# Side-chain changes in a nanobody against a bacterial DUF433 protein

An arginine stands out on one loop of the target, a bacterial DUF433 domain-containing protein. The site around it combines methionine, proline and phenylalanine side chains with a largely polar helix face. The binder is a nanobody, numbered sequentially along its chain. Every structure and binding outcome described here is computed, not measured.

Target sequence: MTTIAVNAAGWSREERELIPADSPLAQYISVNPGRMSGEPCFRGTRVPVQTLFDHLASGDGLVAFLAGFPNVTREVAVGVIELASRGMLEGLRRL

Starting nanobody: QVQLVESGGGSAQPGGSLRLSCAVSGSNFSIYQMGWFRQAPGKQRELVARIFTDDGSTNYADSVKGRFTISRDNGWNTVYLQSNSLKPEDSAVYYCNVNVYDRSSGLYRQYWGQGTQVTVSS

Each mutant is built on and compared with the working design, the best one so far.

## 1. S57P and N99L

From what the model says, S57P with N99L likely enhances binding. Binder position 57, in CDR2, only grazes target R46 as either serine or proline. In CDR3, N99 rests against target F69, while L99 also reaches target P48, and binder Q110 gains packing on F69. Binder Y32 loses its contacts with target P48 and T51, and binder D55 its salt bridge to R46.

Leucine plausibly suits this nonpolar patch better than an amide does, although the two changes are not tested separately. Both enter the working design.

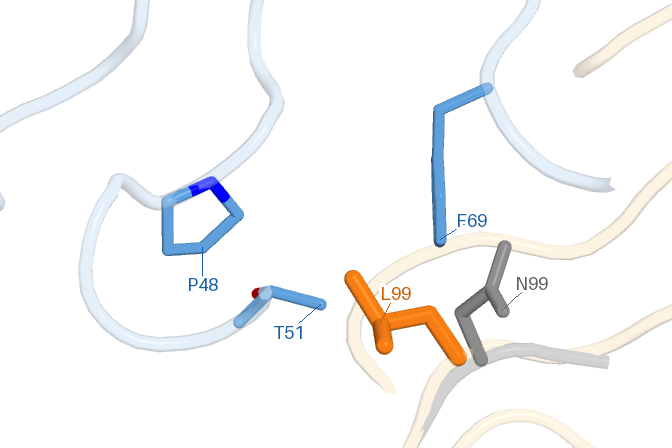
N99L beside target P48, T51 and F69, with the old side chain in gray, the new one in orange and target residues in blue. Each close-up shows one of several predicted models, with close polar atoms joined by dashes; the discussion ignores those that don't recur across predictions.

## 2. Y108V

With Y108V, affinity will probably fall sharply. The CDR3 tyrosine lies across target P48, Q50 and T51, and its backbone hydrogen-bonds to target D54. The mutant yields no reliable bound structure, perhaps because valine is too short to cover that surface. Y108 stays.

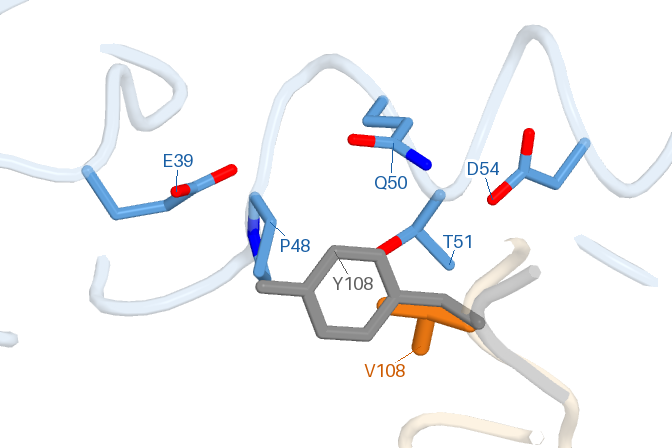
Y108V laid onto the earlier design's pose, near target P48, Q50, T51 and D54.

## 3. R109N

Carrying R109N, the nanobody is predicted to bind less well than the working design. R109, in CDR3, forms a salt bridge with target D60, whereas the shorter, neutral asparagine makes no lasting contact. Losing the charge pair is a likely cause, and arginine is kept.

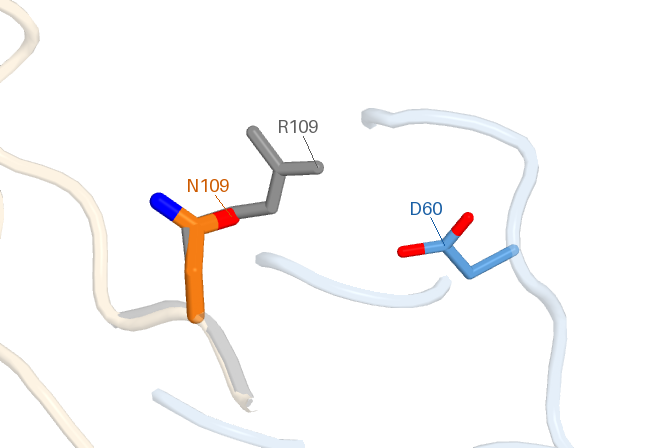
R109N beside target D60.

## 4. Q110S

For Q110S, the computed effect on binding is strongly unfavorable. Q110, in CDR3, packs against target H55 and F69 and hydrogen-bonds to H55 and the backbone of target A64. Serine merely brushes H55 and F69, apparently lacking the reach for those bonds. The change is dropped.

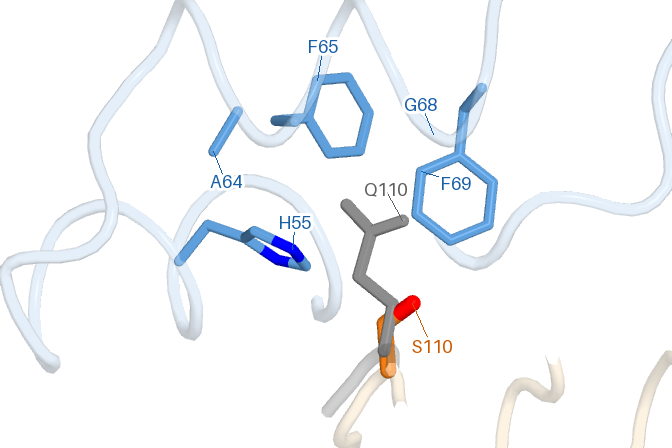
Q110S among target H55, A64 and F69.

## 5. Q110D

The model suggests that Q110D greatly diminishes binding. Aspartate retains the hydrogen bond to target H55 and the packing on F69, but loses the packing on H55 and the bond to the A64 backbone. It is shorter than glutamine and has no side-chain hydrogen to donate to a backbone carbonyl, and either could matter. Glutamine stays.

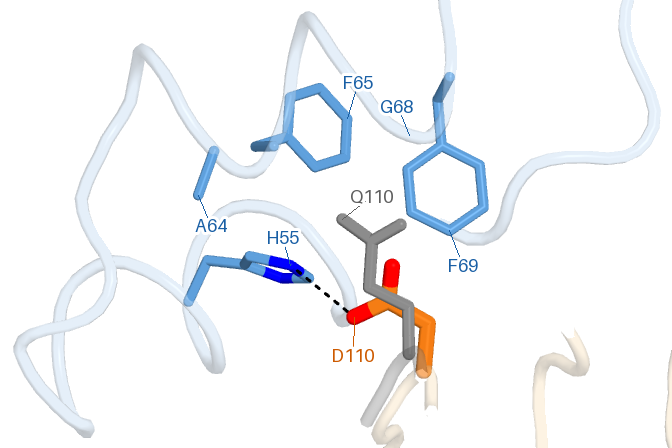
Q110D among target H55, A64 and F69.

## 6. Q110P

In the event of Q110P, affinity will probably drop steeply. No dependable complex emerges, so the new contacts are unknown. Proline cannot reproduce glutamine's side-chain hydrogen bonds to target H55 and A64, and it may also distort CDR3. It is not adopted.

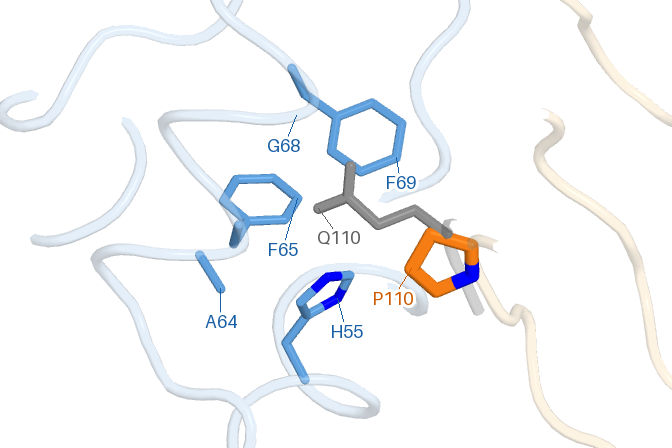
Q110P among target H55, A64 and F69.

## 7. F52T

With F52T, the nanobody is expected to bind about as well as the working design. Both phenylalanine and threonine at this CDR2 position lie against target R46, which suggests that this contact does not need an aromatic ring. With no gain, F52 remains.

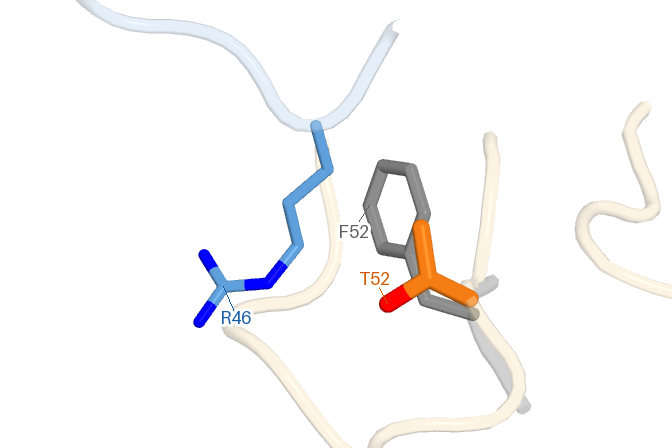
F52T beside target R46.

## 8. L107K

The prediction for L107K is favorable. Both the old and new CDR3 side chains pack against target D54. Lysine's hydrocarbon stem can stand in for leucine, and its positive charge may suit the acidic neighbor. No salt bridge appears, however, so the contacts alone do not explain the gain. K107 joins the working design.

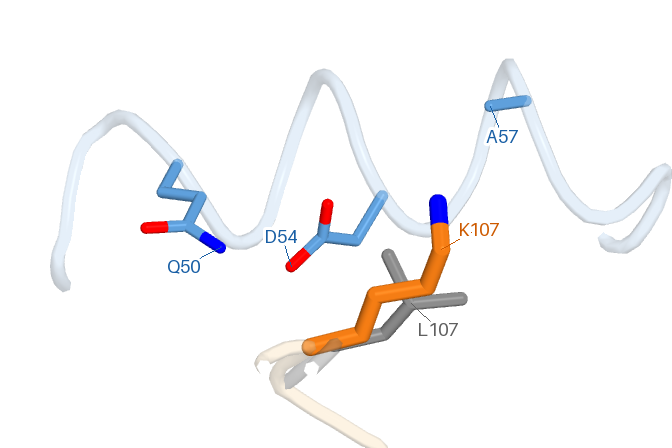
L107K near target Q50, D54 and A57.

## 9. Q33S and L99V

According to the model, Q33S with L99V likely leaves binding about the same. In CDR1, serine gives up the hydrogen bond from Q33 to the backbone of target R46. V99 keeps contact with target F69 but not P48. Meanwhile, binder Y32 picks up both the R46 backbone and P48, and binder F52 packs against target M36. Gains and losses may cancel, and neither change is kept.

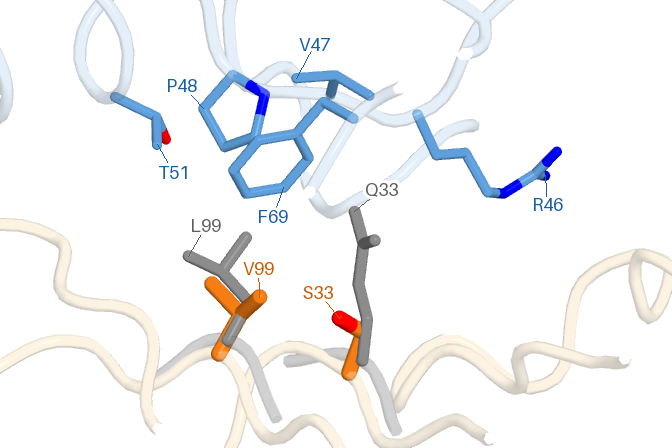
L99V and Q33S near target R46, P48 and F69.

## 10. Q33A

With Q33A, affinity will probably increase. Alanine also gives up the bond to the backbone of target R46 and makes no stable contact of its own. Neighboring binder Y32 again bonds to that backbone, and now packs against target E39 and P48.

A small residue at 33 seems to let the tyrosine settle against the target, as serine also does. Here L99 remains in place, which may explain the different outcome. A33 is carried forward.

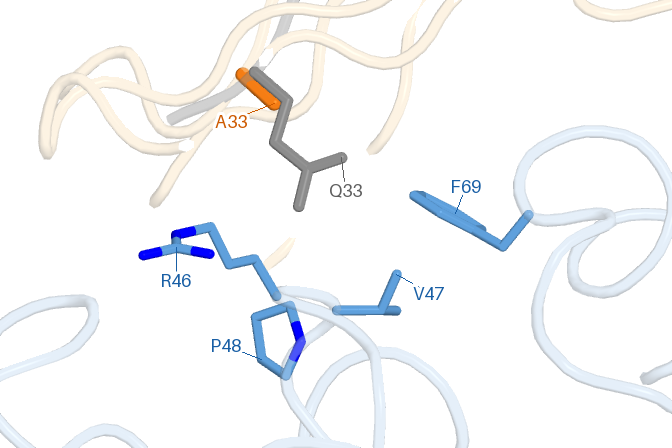
Q33A near target R46, V47 and P48.

## 11. P57D

Carrying P57D, the nanobody is predicted to bind more weakly than the working design. Proline hardly meets target R46, whereas aspartate packs against it and forms a salt bridge, as binder D55 now does too. However, binder Y32 loses target E39 and the R46 backbone, and framework L47 loses target P70. The added charge pairs apparently do not repay these losses, and P57 stays.

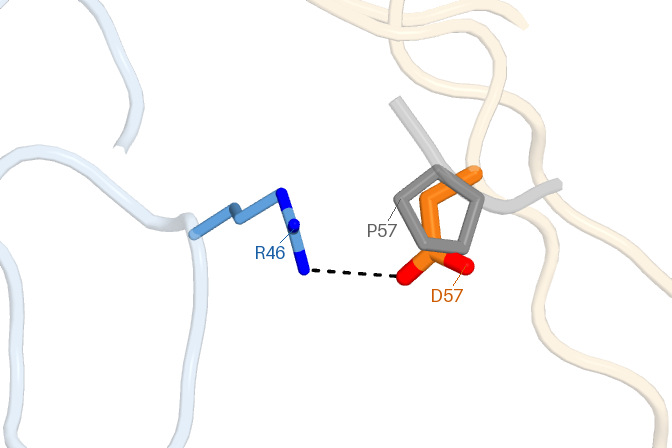
P57D beside target R46.

## 12. Q110E

For Q110E, the computed effect is strongly unfavorable. No trustworthy bound structure results, although glutamate matches glutamine in length. It adds a negative charge and lacks the amide donor that probably engages the backbone of target A64. Together with serine, aspartate and proline, this points to a need for both reach and a neutral amide. Q110 is retained.

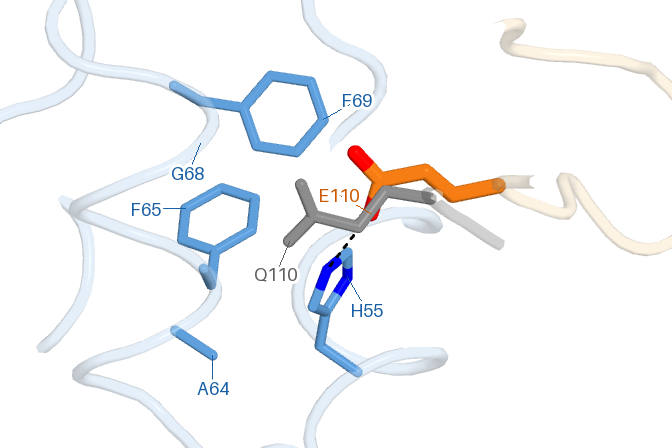
Q110E among target H55, A64 and F69.

## 13. Y32I and L99W

From what the model says, Y32I with L99W likely diminishes binding. I32 keeps the tyrosine's packing on target M36 but loses E39, P48 and the R46 backbone bond. W99 adds target V47 to leucine's contacts with P48 and F69. In CDR2, binder R50 loses its packing on F69, while binder F52 and D54 lose their packing and backbone bond, respectively, with M36. Either change could be responsible, and both are discarded.

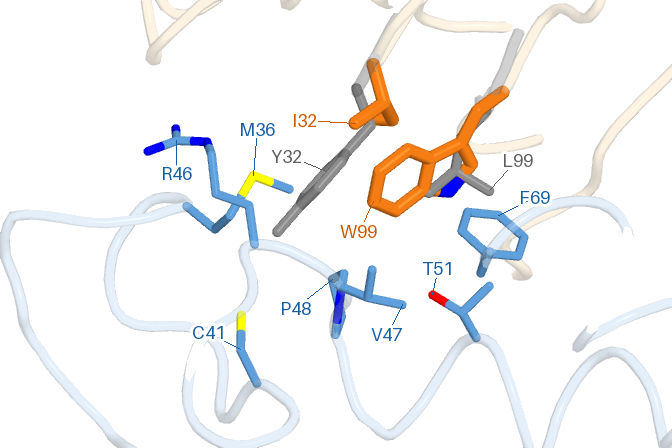
L99W and Y32I near target M36, R46, V47, P48 and F69.

## 14. L99R and Y108F

With L99R and Y108F, affinity will probably decrease greatly. The complex cannot be modelled with confidence. Arginine would bring a charge to the nonpolar patch at target P48 and F69, and phenylalanine lacks the hydroxyl with which Y108, in the current working design, can hydrogen-bond to target E39. The effects cannot be separated, and neither change is kept.

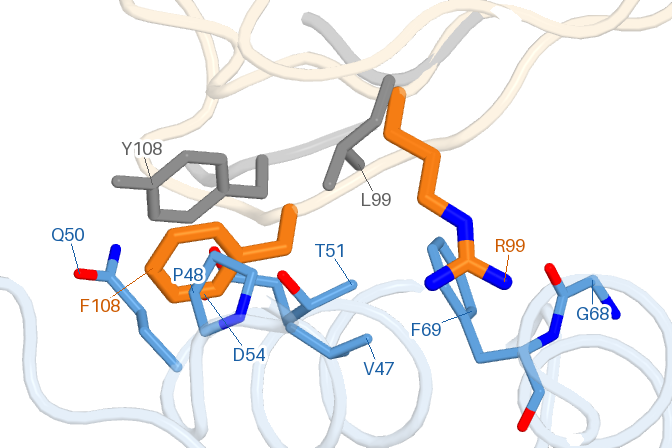
Y108F and L99R laid onto the earlier design's pose, near target P48, Q50, T51 and F69.

## 15. F52M and G106Y

Carrying F52M and G106Y, the nanobody is expected to bind far worse than the working design. M52 keeps contact with target R46 but loses M36. In CDR3, Y106 preserves glycine's backbone hydrogen bond to target Q50 and adds nothing. Binder Y32 loses target E39 and the R46 backbone, and L99 loses P48.

The earlier tolerance of threonine at 52 casts suspicion on replacing the flexible glycine, but this is not isolated. The working design stands.

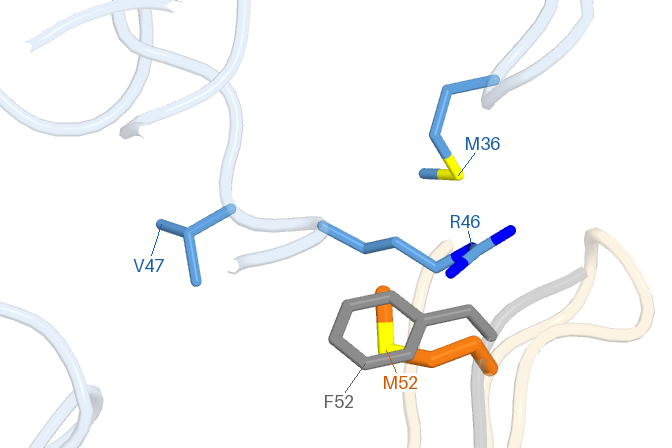
F52M near target M36, R46 and V47.

## 16. Y108K

The prediction for Y108K is strongly unfavorable. Lysine preserves the packing on target P48, Q50 and T51 and the backbone bond to target D54, yet loses E39 despite its opposite charge. Binder Y32 trades E39 and the R46 backbone for a bond to T51, and F52 loses target M36. A flexible chain seems a poor substitute for the broad ring and its hydroxyl, so Y108 stays.

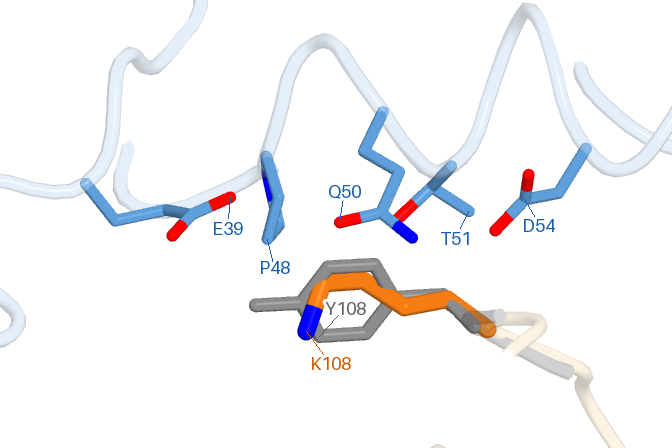
Y108K near target E39, P48, Q50, T51 and D54.

## 17. D54K and Y108K

The model suggests that binder changes D54K and Y108K together greatly diminish binding. No credible bound arrangement is found. Binder D54, in CDR2, normally packs against target M36 and R46, bonds to the M36 backbone and forms a salt bridge with R46. Lysine would set like charges together, but Y108K is already very costly alone, so the share due to D54K is unknown. Both are dropped.

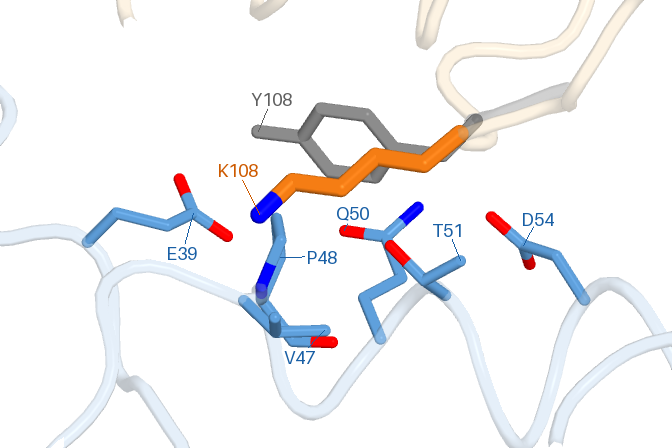
Y108K laid onto the earlier design's pose, near target E39, P48, Q50 and T51.

## 18. L99W

With L99W alone, affinity will probably fall sharply. Tryptophan keeps target F69 and gains V47 but loses P48. Binder Y32 loses target E39 and the R46 backbone, and F52 loses M36, suggesting that the bulky ring displaces its neighbors. The milder loss alongside Y32I may reflect extra room left by isoleucine. L99 is retained.

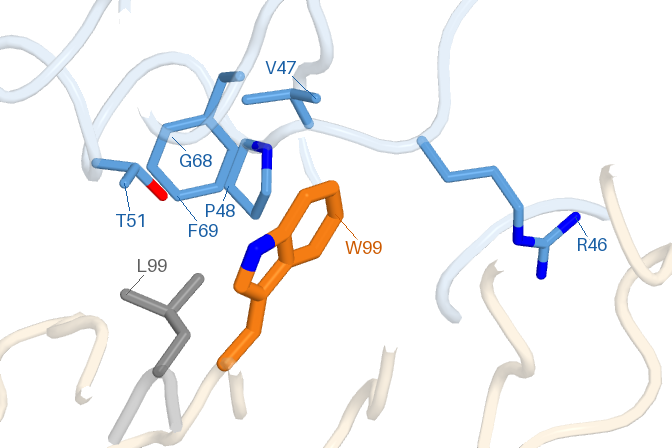
L99W near target R46, V47, P48 and F69.

## The resulting design and the target's preferences

The best design is mutant 10, which carries Q33A, S57P, N99L and L107K. It is predicted to bind far better than the starting nanobody, with a confidently modelled interface.

Final nanobody: QVQLVESGGGSAQPGGSLRLSCAVSGSNFSIYAMGWFRQAPGKQRELVARIFTDDGPTNYADSVKGRFTISRDNGWNTVYLQSNSLKPEDSAVYYCNVLVYDRSSGKYRQYWGQGTQVTVSS

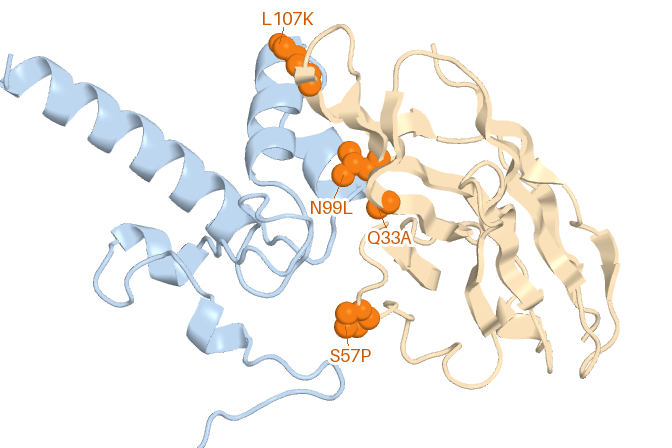
The whole final complex, with the target in pale blue, the binder in pale orange and side chains that differ from the start as orange spheres.

The predictions place the most sensitive positions in CDR3. They favor tyrosine at 108 across target E39, P48, Q50 and T51, glutamine at 110 between target H55, A64 and F69, and a medium-sized aliphatic residue at 99 against P48 and F69. Positive side chains are preferred at 107 and 109, near target D54 and D60, although the final model shows no steady contact for R109.

Around target R46, they favor alanine at 33, which appears to make room for binder Y32, while position 52 tolerates threonine. Binder D54 pairs with R46, and framework F37, L47 and W112 cover target G68 and P70, but none of these is tested alone.

The predictions argue against valine or lysine at 108, short, acidic or proline residues at 110, and tryptophan at 99. They also disfavor aspartate at 57, where a new salt bridge comes with the loss of contacts elsewhere.